The target is a DUF861 domain-containing protein from Actinomycetes.

Target sequence: MIELSVATEDLSLPEDYPLENVLYGTPAAKVQWLRTSTQGEGQLYVGVFTCEPCGVEDELLGDESVYMLEGRMTVEVIGGESVSLGAGDMASFPKGTKTVVHVHEPIKKFFVISG

Starting nanobody (VHH), numbered sequentially along the chain: QVQLVESGGGLVQAGGSLRLSCAVSGRTSVVGLVGWFRQAPGKEREFVAGIKWIDGSTYVADSAKGRFTISRDNAKNSVYLQMDSLKPEDTALYYCAAIPPFQSRNVDNEKVYAYWGQGTQVTVSS

The predicted pose of the binder on its target:
Amino acid sequence: MIELSVATEDLSLPEDYPLENVLYGTPAAKVQWLRTSTQGEGQLYVGVFTCEPCGVEDELLGDESVYMLEGRMTVEVIGGESVSLGAGDMASFPKGTKTVVHVHEPIKKFFVISG
Amino acid sequence: QVQLVESGGGLVQAGGSLRLSCAVSGRTSVVGLVGWFRQAPGKEREFVAGIKWIDGSTYVADSAKGRFTISRDNAKNSVYLQMDSLKPEDTALYYCAAIPPFQSRNVDNEKVYAYWGQGTQVTVSS
């Protein structure tokens, strides 16, 4: 069991996150923001993301690191190798990576996005 | 949560001007872009203008170019739509909406907007 130990004004309730380029499935994604900052030269977004099974095209607008809490997904990197992730797996992708994300089972991931 | 509240709507004669305000509150750091949409009776909701929260880059629909100006005041967490040379066809319910971070290419697509205000009515009489 993981307990949050951050300032409560930074922790949000889960909220709908609209997905831009859905290829298939009925996406139902939510985000819970843990820490967000737009101060200075960089941006930092830390949170928990959930998504129901779907396929989504995306281009990363920041460096993204993830830790999979639940579910299974495959990140198909355009022009590169696919990465399959299940619970306990971790991955990190640089800004600008173009992907197709295939959510096979409902996912829950902890993420950090910077850039 | 992010909350958006529009104000400044009303009745104005053709050729006149009106300034709409959108007050943004809550976790404003997850606001990527603030946009204005409008919906006339019996019509689809359409994009009017948008402004990126951080750098102030603007996007203006063709129907509004030259007549409407979007601006921001980050100290007041507010976005403004200055509407000049108003025409009866500008009559609509005007909505303020916001895109979360990392959505950057489809600013005129209402489906990418996560946060919505309740709207303010603009009526332009001839």

The structures and binding changes described here are a model's predictions, not measurements.

## Ser29Thr + Gln103Ser

The nanobody mutant Ser29Thr + Gln103Ser is a better predicted binder than the starting design and becomes the incumbent, the design to build on and compare against. In CDR1, Thr29 keeps serine's hydrogen bonds to target Thr36 and Tyr45 and, being a methyl group larger, also reaches target Thr38. In CDR3, Ser103 gives up glutamine's contacts with target Pro18 and Glu20, while its neighbor Phe102 gains packing against target Gln43, Gly62 and Gly115. The shorter side chain may let that ring settle in, but either swap could account for the gain.

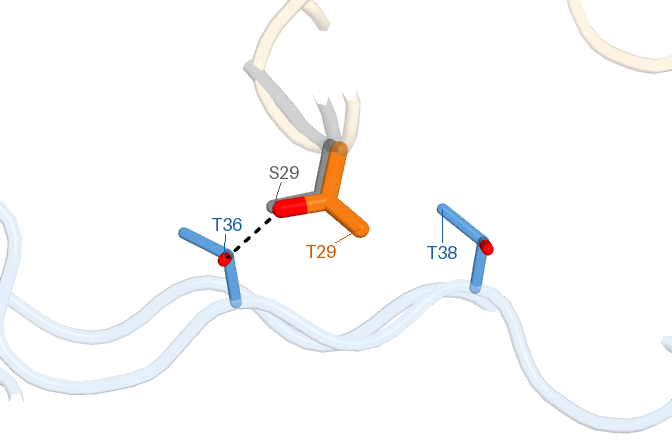
Ser29Thr beside target Thr36 and Thr38, with the old side chain in gray, the new one in orange and target residues in blue. Only one of the repeated predictions is pictured each time, with dashes for its possible hydrogen bonds; the text goes by what most predictions agree on, which may be fewer bonds.

## Arg27Ile + Pro101Phe

Arg27Ile + Pro101Phe is predicted to bind far more weakly than the incumbent. The mutant cannot be placed reliably on the target, so only the old contacts offer clues. Binder Arg27 hydrogen-bonds to target Thr36 and the Asp10 backbone, which an isoleucine side chain cannot do. Binder Pro101 rests against target Tyr45, where phenylalanine would add bulk and remove proline's restraint on the loop.

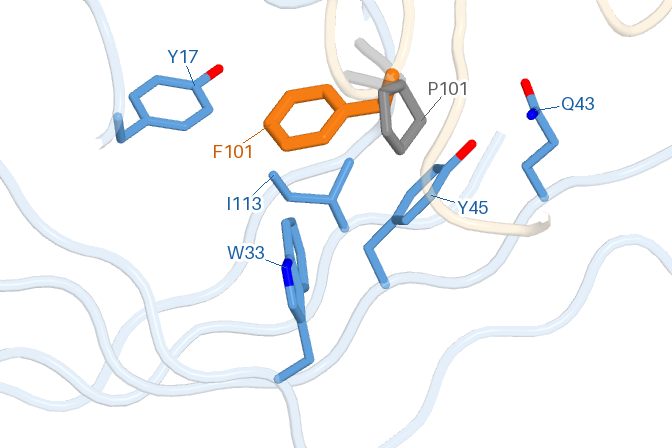
Pro101Phe among target Tyr17, Trp33, Gln43, Tyr45 and Ile113.

## Ser104Ile + Arg105Leu

The swaps Ser104Ile + Arg105Leu give a poorer predicted binder. They remove the hydrogen bond from Ser104 to target Glu20 and the salt bridge from Arg105 to target Glu59. Leu105 now lies against Glu20 and bonds to it through the backbone, but binder Phe102 loses its recently gained packing. Hydrocarbon side chains seem a poor match for this acidic patch.

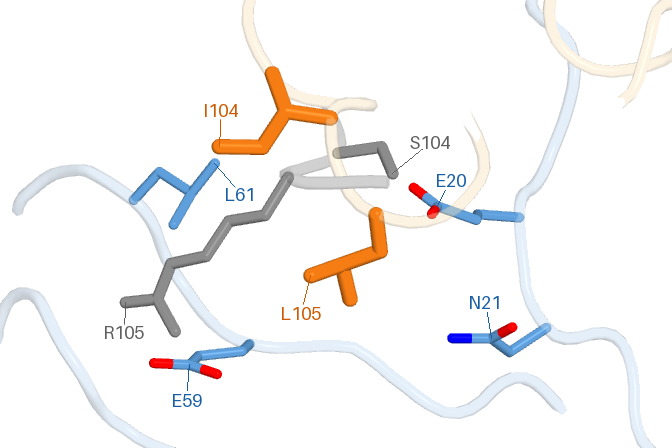
Ser104Ile + Arg105Leu with target Glu20, Asn21, Glu59 and Leu61.

## Asn106His + Tyr113Lys

With Asn106His + Tyr113Lys, the nanobody is a much poorer predicted binder, and its position on the target is uncertain. In the incumbent, Asn106 sits against target Glu20 and hydrogen-bonds to it, a geometry that the larger histidine may not reproduce. Binder Tyr113 only grazes target Pro18, so any cost of replacing it may lie in the shape of CDR3.

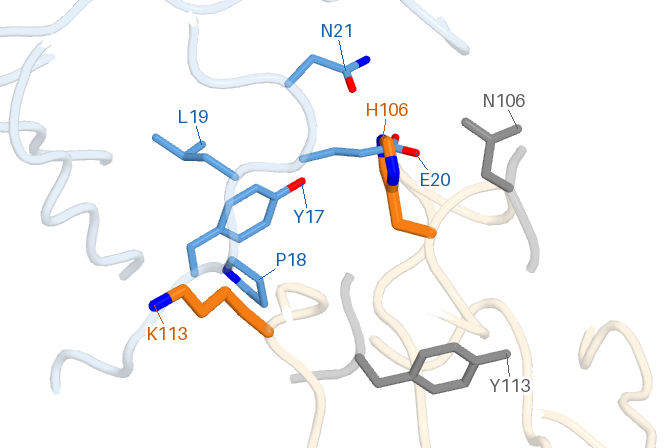
Asn106His + Tyr113Lys laid onto the incumbent's pose, near target Tyr17, Pro18, Leu19, Glu20 and Asn21.

## Pro100Ala + Tyr113Lys

Pro100Ala + Tyr113Lys is also predicted to bind far more weakly, again without a trustworthy complex. Alanine lacks the ring that binder Pro100 lays against target Tyr17, and it leaves the backbone freer. Because this mutant shares Tyr113Lys with the previous one, suspicion falls on that swap, although neither mutant tests it alone.

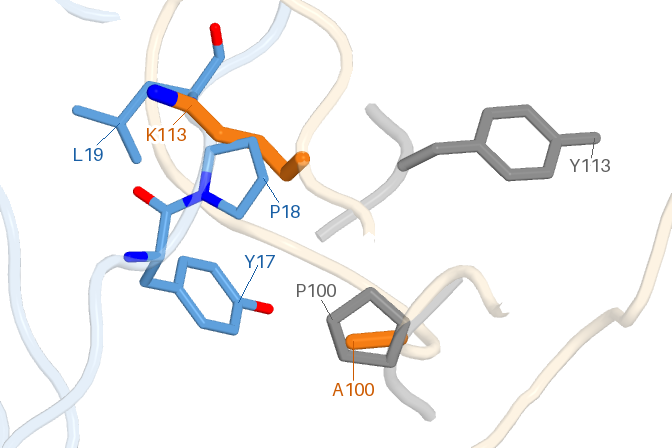
Pro100Ala + Tyr113Lys laid onto the incumbent's pose, near target Tyr17, Pro18 and Leu19.

## Thr29Leu + Ser104Asn

Combining Thr29Leu + Ser104Asn yields a poorer predicted binder. Leu29 still touches target Thr36 but has no hydroxyl to bond with it, and it trades target Thr38 for Ser37. Binder Asn104, although polar, does not keep serine's hydrogen bond to target Glu20, which suggests that side-chain length matters here as well as polarity. Binder Phe102 also exchanges target Gln43 and Gly62 for Tyr17 and Trp33.

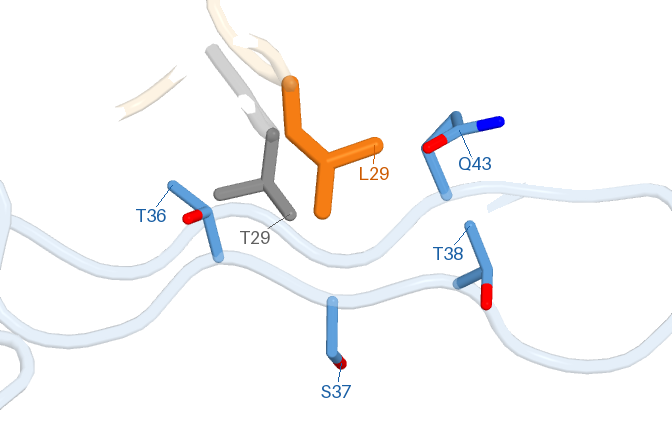
Thr29Leu with target Thr36, Ser37, Thr38 and Gln43.

## Pro100Gln + Phe102Tyr

Pro100Gln + Phe102Tyr is predicted to bind more tightly, and both swaps join the incumbent. Gln100 replaces proline's packing against target Tyr17 with a hydrogen bond to the backbone of target Asp16. Tyr102 keeps the ring's seat among target Gln43, Tyr45, Leu61, Gly62, Ile113 and Gly115, extends to Ser114 and hydrogen-bonds to the Gly115 backbone.

Each swap thus offers a polar group to the target's main chain, and either or both may outweigh the contact lost between binder Arg105 and target Leu61. Tyrosine is an economical replacement for phenylalanine because it adds a hydroxyl while preserving the ring.

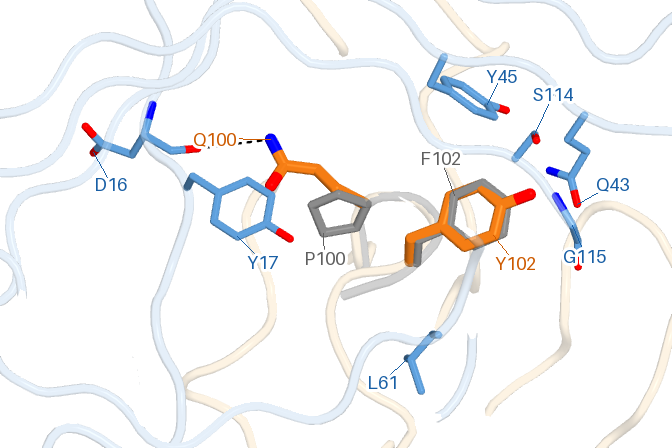
Pro100Gln + Phe102Tyr with target Asp16, Tyr17, Gln43, Tyr45, Leu61, Ser114 and Gly115.

## Tyr102Val + Asn106Glu

The mutant Tyr102Val + Asn106Glu is a poorer predicted binder than the new incumbent. Val102 appears too short to fill the ring's site, and merely brushes target Tyr17 and Leu61. Glu106 bonds to target Glu20 through its backbone, but also brings a negative charge close to that carboxylate. Lost packing and charge repulsion are both plausible causes.

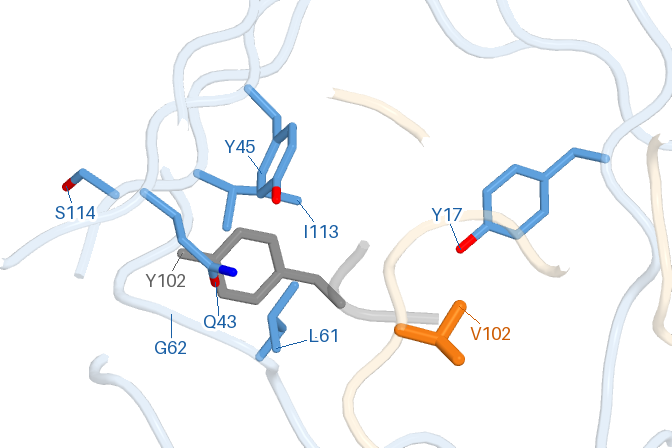
Tyr102Val among target Tyr17, Gln43, Tyr45, Leu61, Gly62, Ile113 and Ser114.

## Val30Thr + Glu110Ala

Val30Thr + Glu110Ala leaves predicted binding essentially unchanged, so the incumbent stays. Threonine has nearly the shape of valine, and Thr30 lies against the same target residues, Trp33 and Thr36. Binder position 110 has no lasting contact with the target as either glutamate or alanine. A new contact between binder Thr29 and target Ser37 brings no evident benefit.

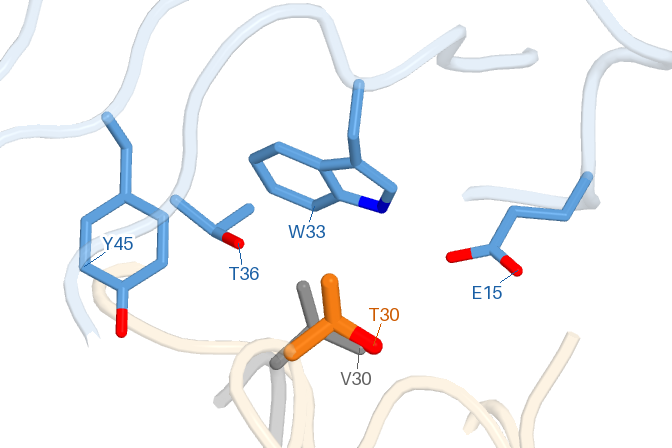
Val30Thr with target Glu15, Trp33, Thr36 and Tyr45.

## Pro101Trp + Lys111Arg

Carrying Pro101Trp + Lys111Arg, the nanobody is predicted to bind much more weakly. Proline touches only target Tyr45, whereas Trp101 also spreads over Tyr17, Trp33 and Ile113. Meanwhile, binder Tyr102 loses target Tyr45, Leu61 and Gly62, so the large indole may gain its contacts by displacing a more useful neighbor. Binder position 111 stays positive and peripheral, making it the less likely cause.

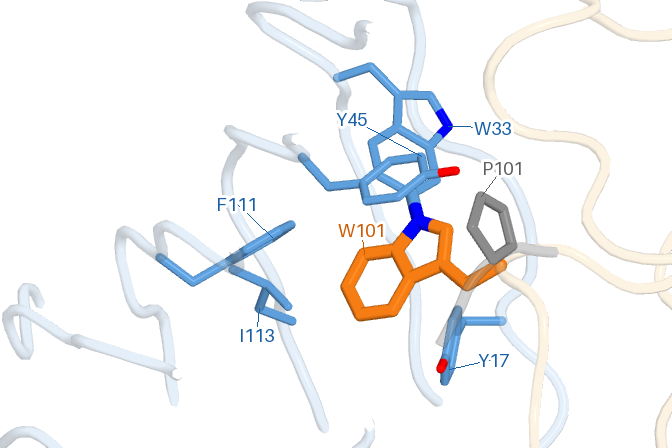
Pro101Trp among target Tyr17, Trp33, Tyr45, Phe111 and Ile113.

## Pro101Ser + Tyr115Thr

Pro101Ser + Tyr115Thr makes a far poorer predicted binder, with no dependable placement on the target. Threonine is probably too short to copy binder Tyr115, which lies along target Glu15 and hydrogen-bonds to it. At binder position 101, next to target Tyr45, small and large replacements alike now accompany steep losses. Proline's rigidity may be what matters, though each replacement comes with another swap.

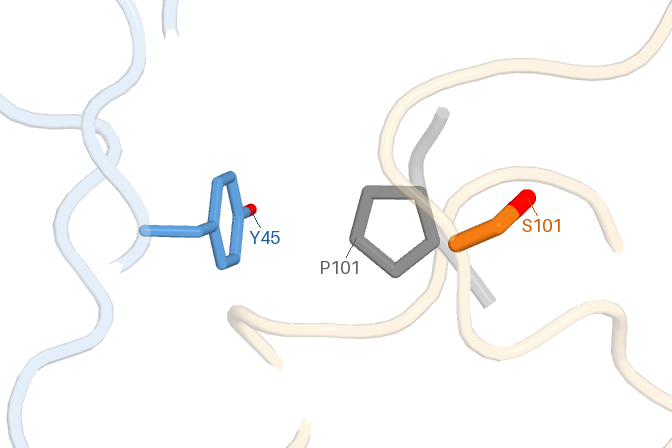
Pro101Ser laid onto the incumbent's pose, beside target Tyr45.

## Arg105Glu + Val112Thr

Arg105Glu + Val112Thr is predicted to bind more weakly. Reversing the charge at binder position 105 removes the salt bridge to target Glu59 and leaves the glutamate against hydrophobic target Leu61. Thr112 preserves valine's contact with target Glu20, while binder Tyr102 loses packing against target Ser114 and Gly115. On so acidic a surface, the charge reversal is the likelier explanation.

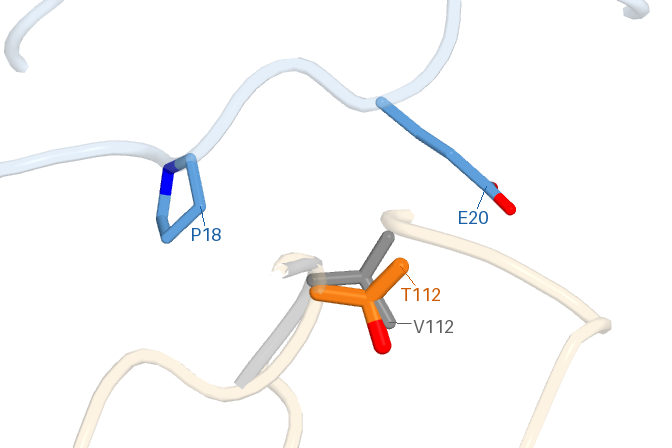
Val112Thr with target Pro18 and Glu20.

## Val30Thr + Gly32Ala

The pair Val30Thr + Gly32Ala gives a better predicted binder and is carried forward in the incumbent. The contacts do not explain why: Thr30 meets target Trp33 and Thr36 just as valine does, and binder position 32 has no stable contact before or after. Since Val30Thr makes little difference alongside Glu110Ala, alanine may be helping by stiffening CDR1, but Gly32Ala is not tested alone.

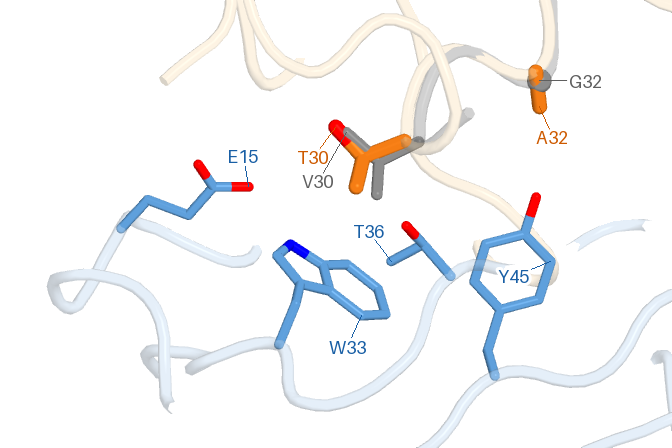
Val30Thr + Gly32Ala with target Glu15, Trp33, Thr36 and Tyr45.

## Ser104Gly + Ala114His

Ser104Gly + Ala114His is a much poorer predicted binder than this incumbent. His114 keeps alanine's contact with target Pro18 and adds Asp16, but Gly104 has no hydroxyl to offer target Glu20. The backbone of binder residues 101 to 103 now bonds to target Tyr17, and Tyr102 loses its hydrogen bond to target Gly115. CDR3 appears to slip into a less favorable arrangement, perhaps through glycine's flexibility or histidine's bulk.

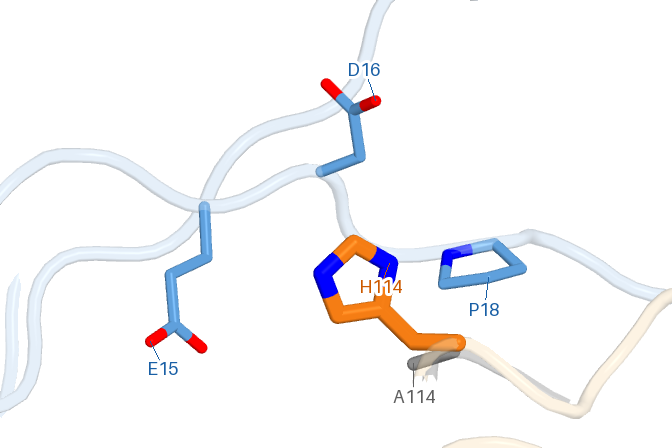
Ala114His with target Glu15, Asp16 and Pro18.

## Val31Ile + Trp53Val

With Val31Ile + Trp53Val, the nanobody is predicted to bind about as tightly as before, and neither swap is kept. Binder positions 31 in CDR1 and 53 in CDR2 make no persistent contact with the target in either form, which may be why even the loss of a tryptophan is tolerated. Binder Ile54 picks up target Gln43 without apparent effect.

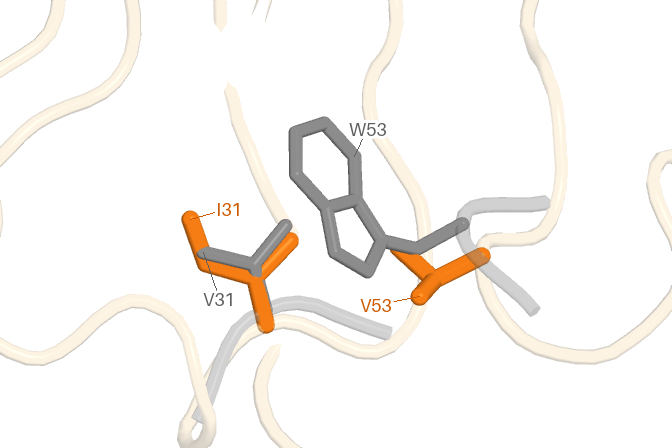
Val31Ile + Trp53Val, with no target residue close enough to draw.

## Leu33Ala + Val34Phe

Leu33Ala + Val34Phe is predicted to bind far more weakly. These binder positions do not engage the target directly either, yet contacts disappear elsewhere: binder Thr29 loses its backbone bond to target Tyr45, Gln100 leaves target Trp33, and Tyr102 leaves target Gly62. Shrinking one side chain and enlarging the next probably disturbs the nanobody's own packing, which holds its loops in position.

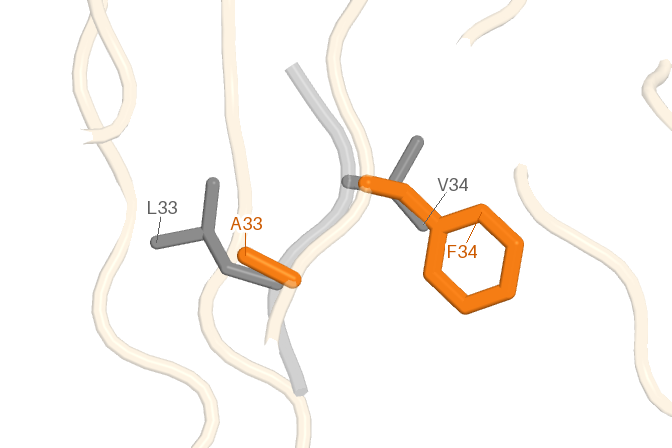
Leu33Ala + Val34Phe, with no target residue near enough to show.

## Ser104Gly + Tyr113Asp

The swaps Ser104Gly + Tyr113Asp produce a far poorer predicted binder whose orientation on the target is unresolved. Glycine again removes the hydroxyl that bonds to target Glu20. Binder Tyr113 only skims target Pro18, yet every mutant that puts a charge in its place lacks a reliable complex. That pattern suggests a structural role for the ring, without proving one.

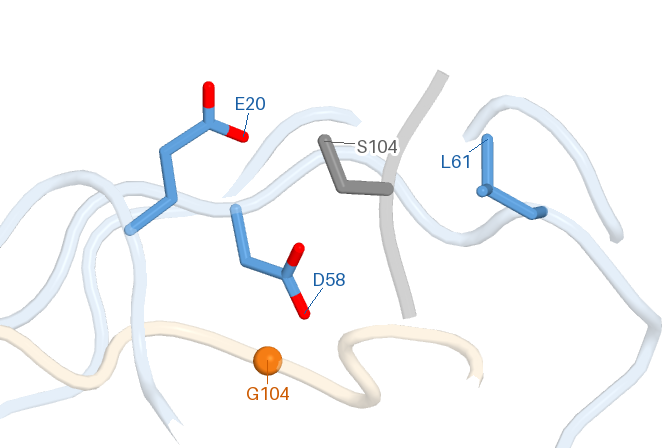
Ser104Gly laid onto the incumbent's pose, near target Glu20, Asp58 and Leu61.

## Tyr102Leu + Ser103Trp

Tyr102Leu + Ser103Trp is predicted to bind more weakly. Leu102 finds hydrophobic partners in target Tyr17, Trp33, Tyr45, Phe111 and Ile113, but forfeits tyrosine's hydrogen bonds to the target backbone at Gln43 and Gly115. Where serine hardly reaches the target, Trp103 contacts its Tyr17, Phe49, Asp58 and Leu60 and bonds to Glu64. The bonds from binder Thr29 to target Tyr45 and from binder Ser104 to target Glu20 also vanish. The added packing apparently cannot repay the loss of well-placed hydrogen bonds.

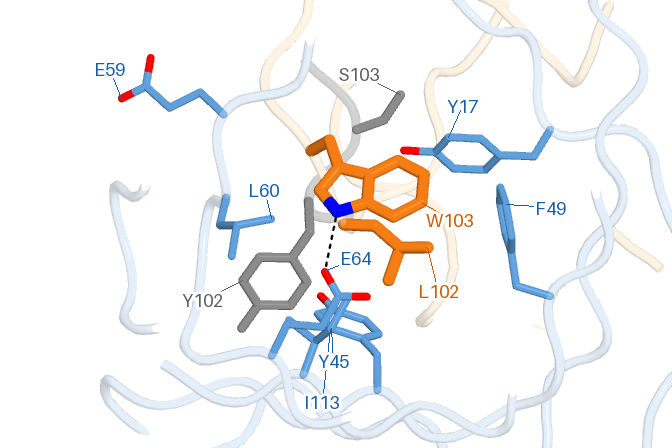
Tyr102Leu + Ser103Trp among target Tyr17, Tyr45, Phe49, Glu59, Leu60, Glu64 and Ile113.

## The resulting design

The best design overall carries Ser29Thr + Val30Thr + Gly32Ala + Pro100Gln + Phe102Tyr + Gln103Ser. It is predicted to bind far more tightly than the starting nanobody, and its interface is modelled with confidence.

Final sequence: QVQLVESGGGLVQAGGSLRLSCAVSGRTTTVALVGWFRQAPGKEREFVAGIKWIDGSTYVADSAKGRFTISRDNAKNSVYLQMDSLKPEDTALYYCAAIQPYSSRNVDNEKVYAYWGQGTQVTVSS

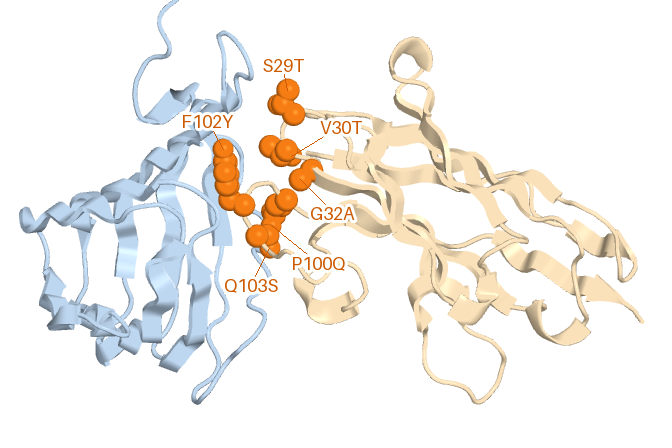
The whole final complex, with the target in pale blue, the binder in pale orange and the side chains that differ from the start as orange spheres.

## What this target wants

The predictions favor an interface carried mainly by CDR3. At its center, binder position 102 suits a tyrosine, whose ring sits among target Tyr45, Leu61, Gly62 and Ile113 and whose hydroxyl can reach the target backbone. Beside it, they favor glutamine at 100 for bonding to target Glu15 and Asp16, proline at 101 against target Trp33 and Tyr45, and a small residue at 103. Because the swaps come in pairs, these individual preferences remain inferences.

The target's acidic residues appear to want hydrogen-bond donors: binder Ser104, Asn106 and Asn109 for target Glu20, and binder Tyr115 for target Glu15. Arginine remains preferred at binder position 105, although in the final complex it lies against target Leu61 without the earlier salt bridge to Glu59. In CDR1, the favored set is Arg27 and Thr29 bonding to target Thr36, a small branched residue at 30 against target Trp33, and alanine at 32.

The predictions argue against negative or purely hydrophobic replacements at binder positions 104 to 106, bulk that displaces Tyr102, and drastic changes to likely supports such as the binder's Leu33, Val34 and Tyr113. They favor modest additions that leave the existing loop shape and hydrogen-bond network largely intact.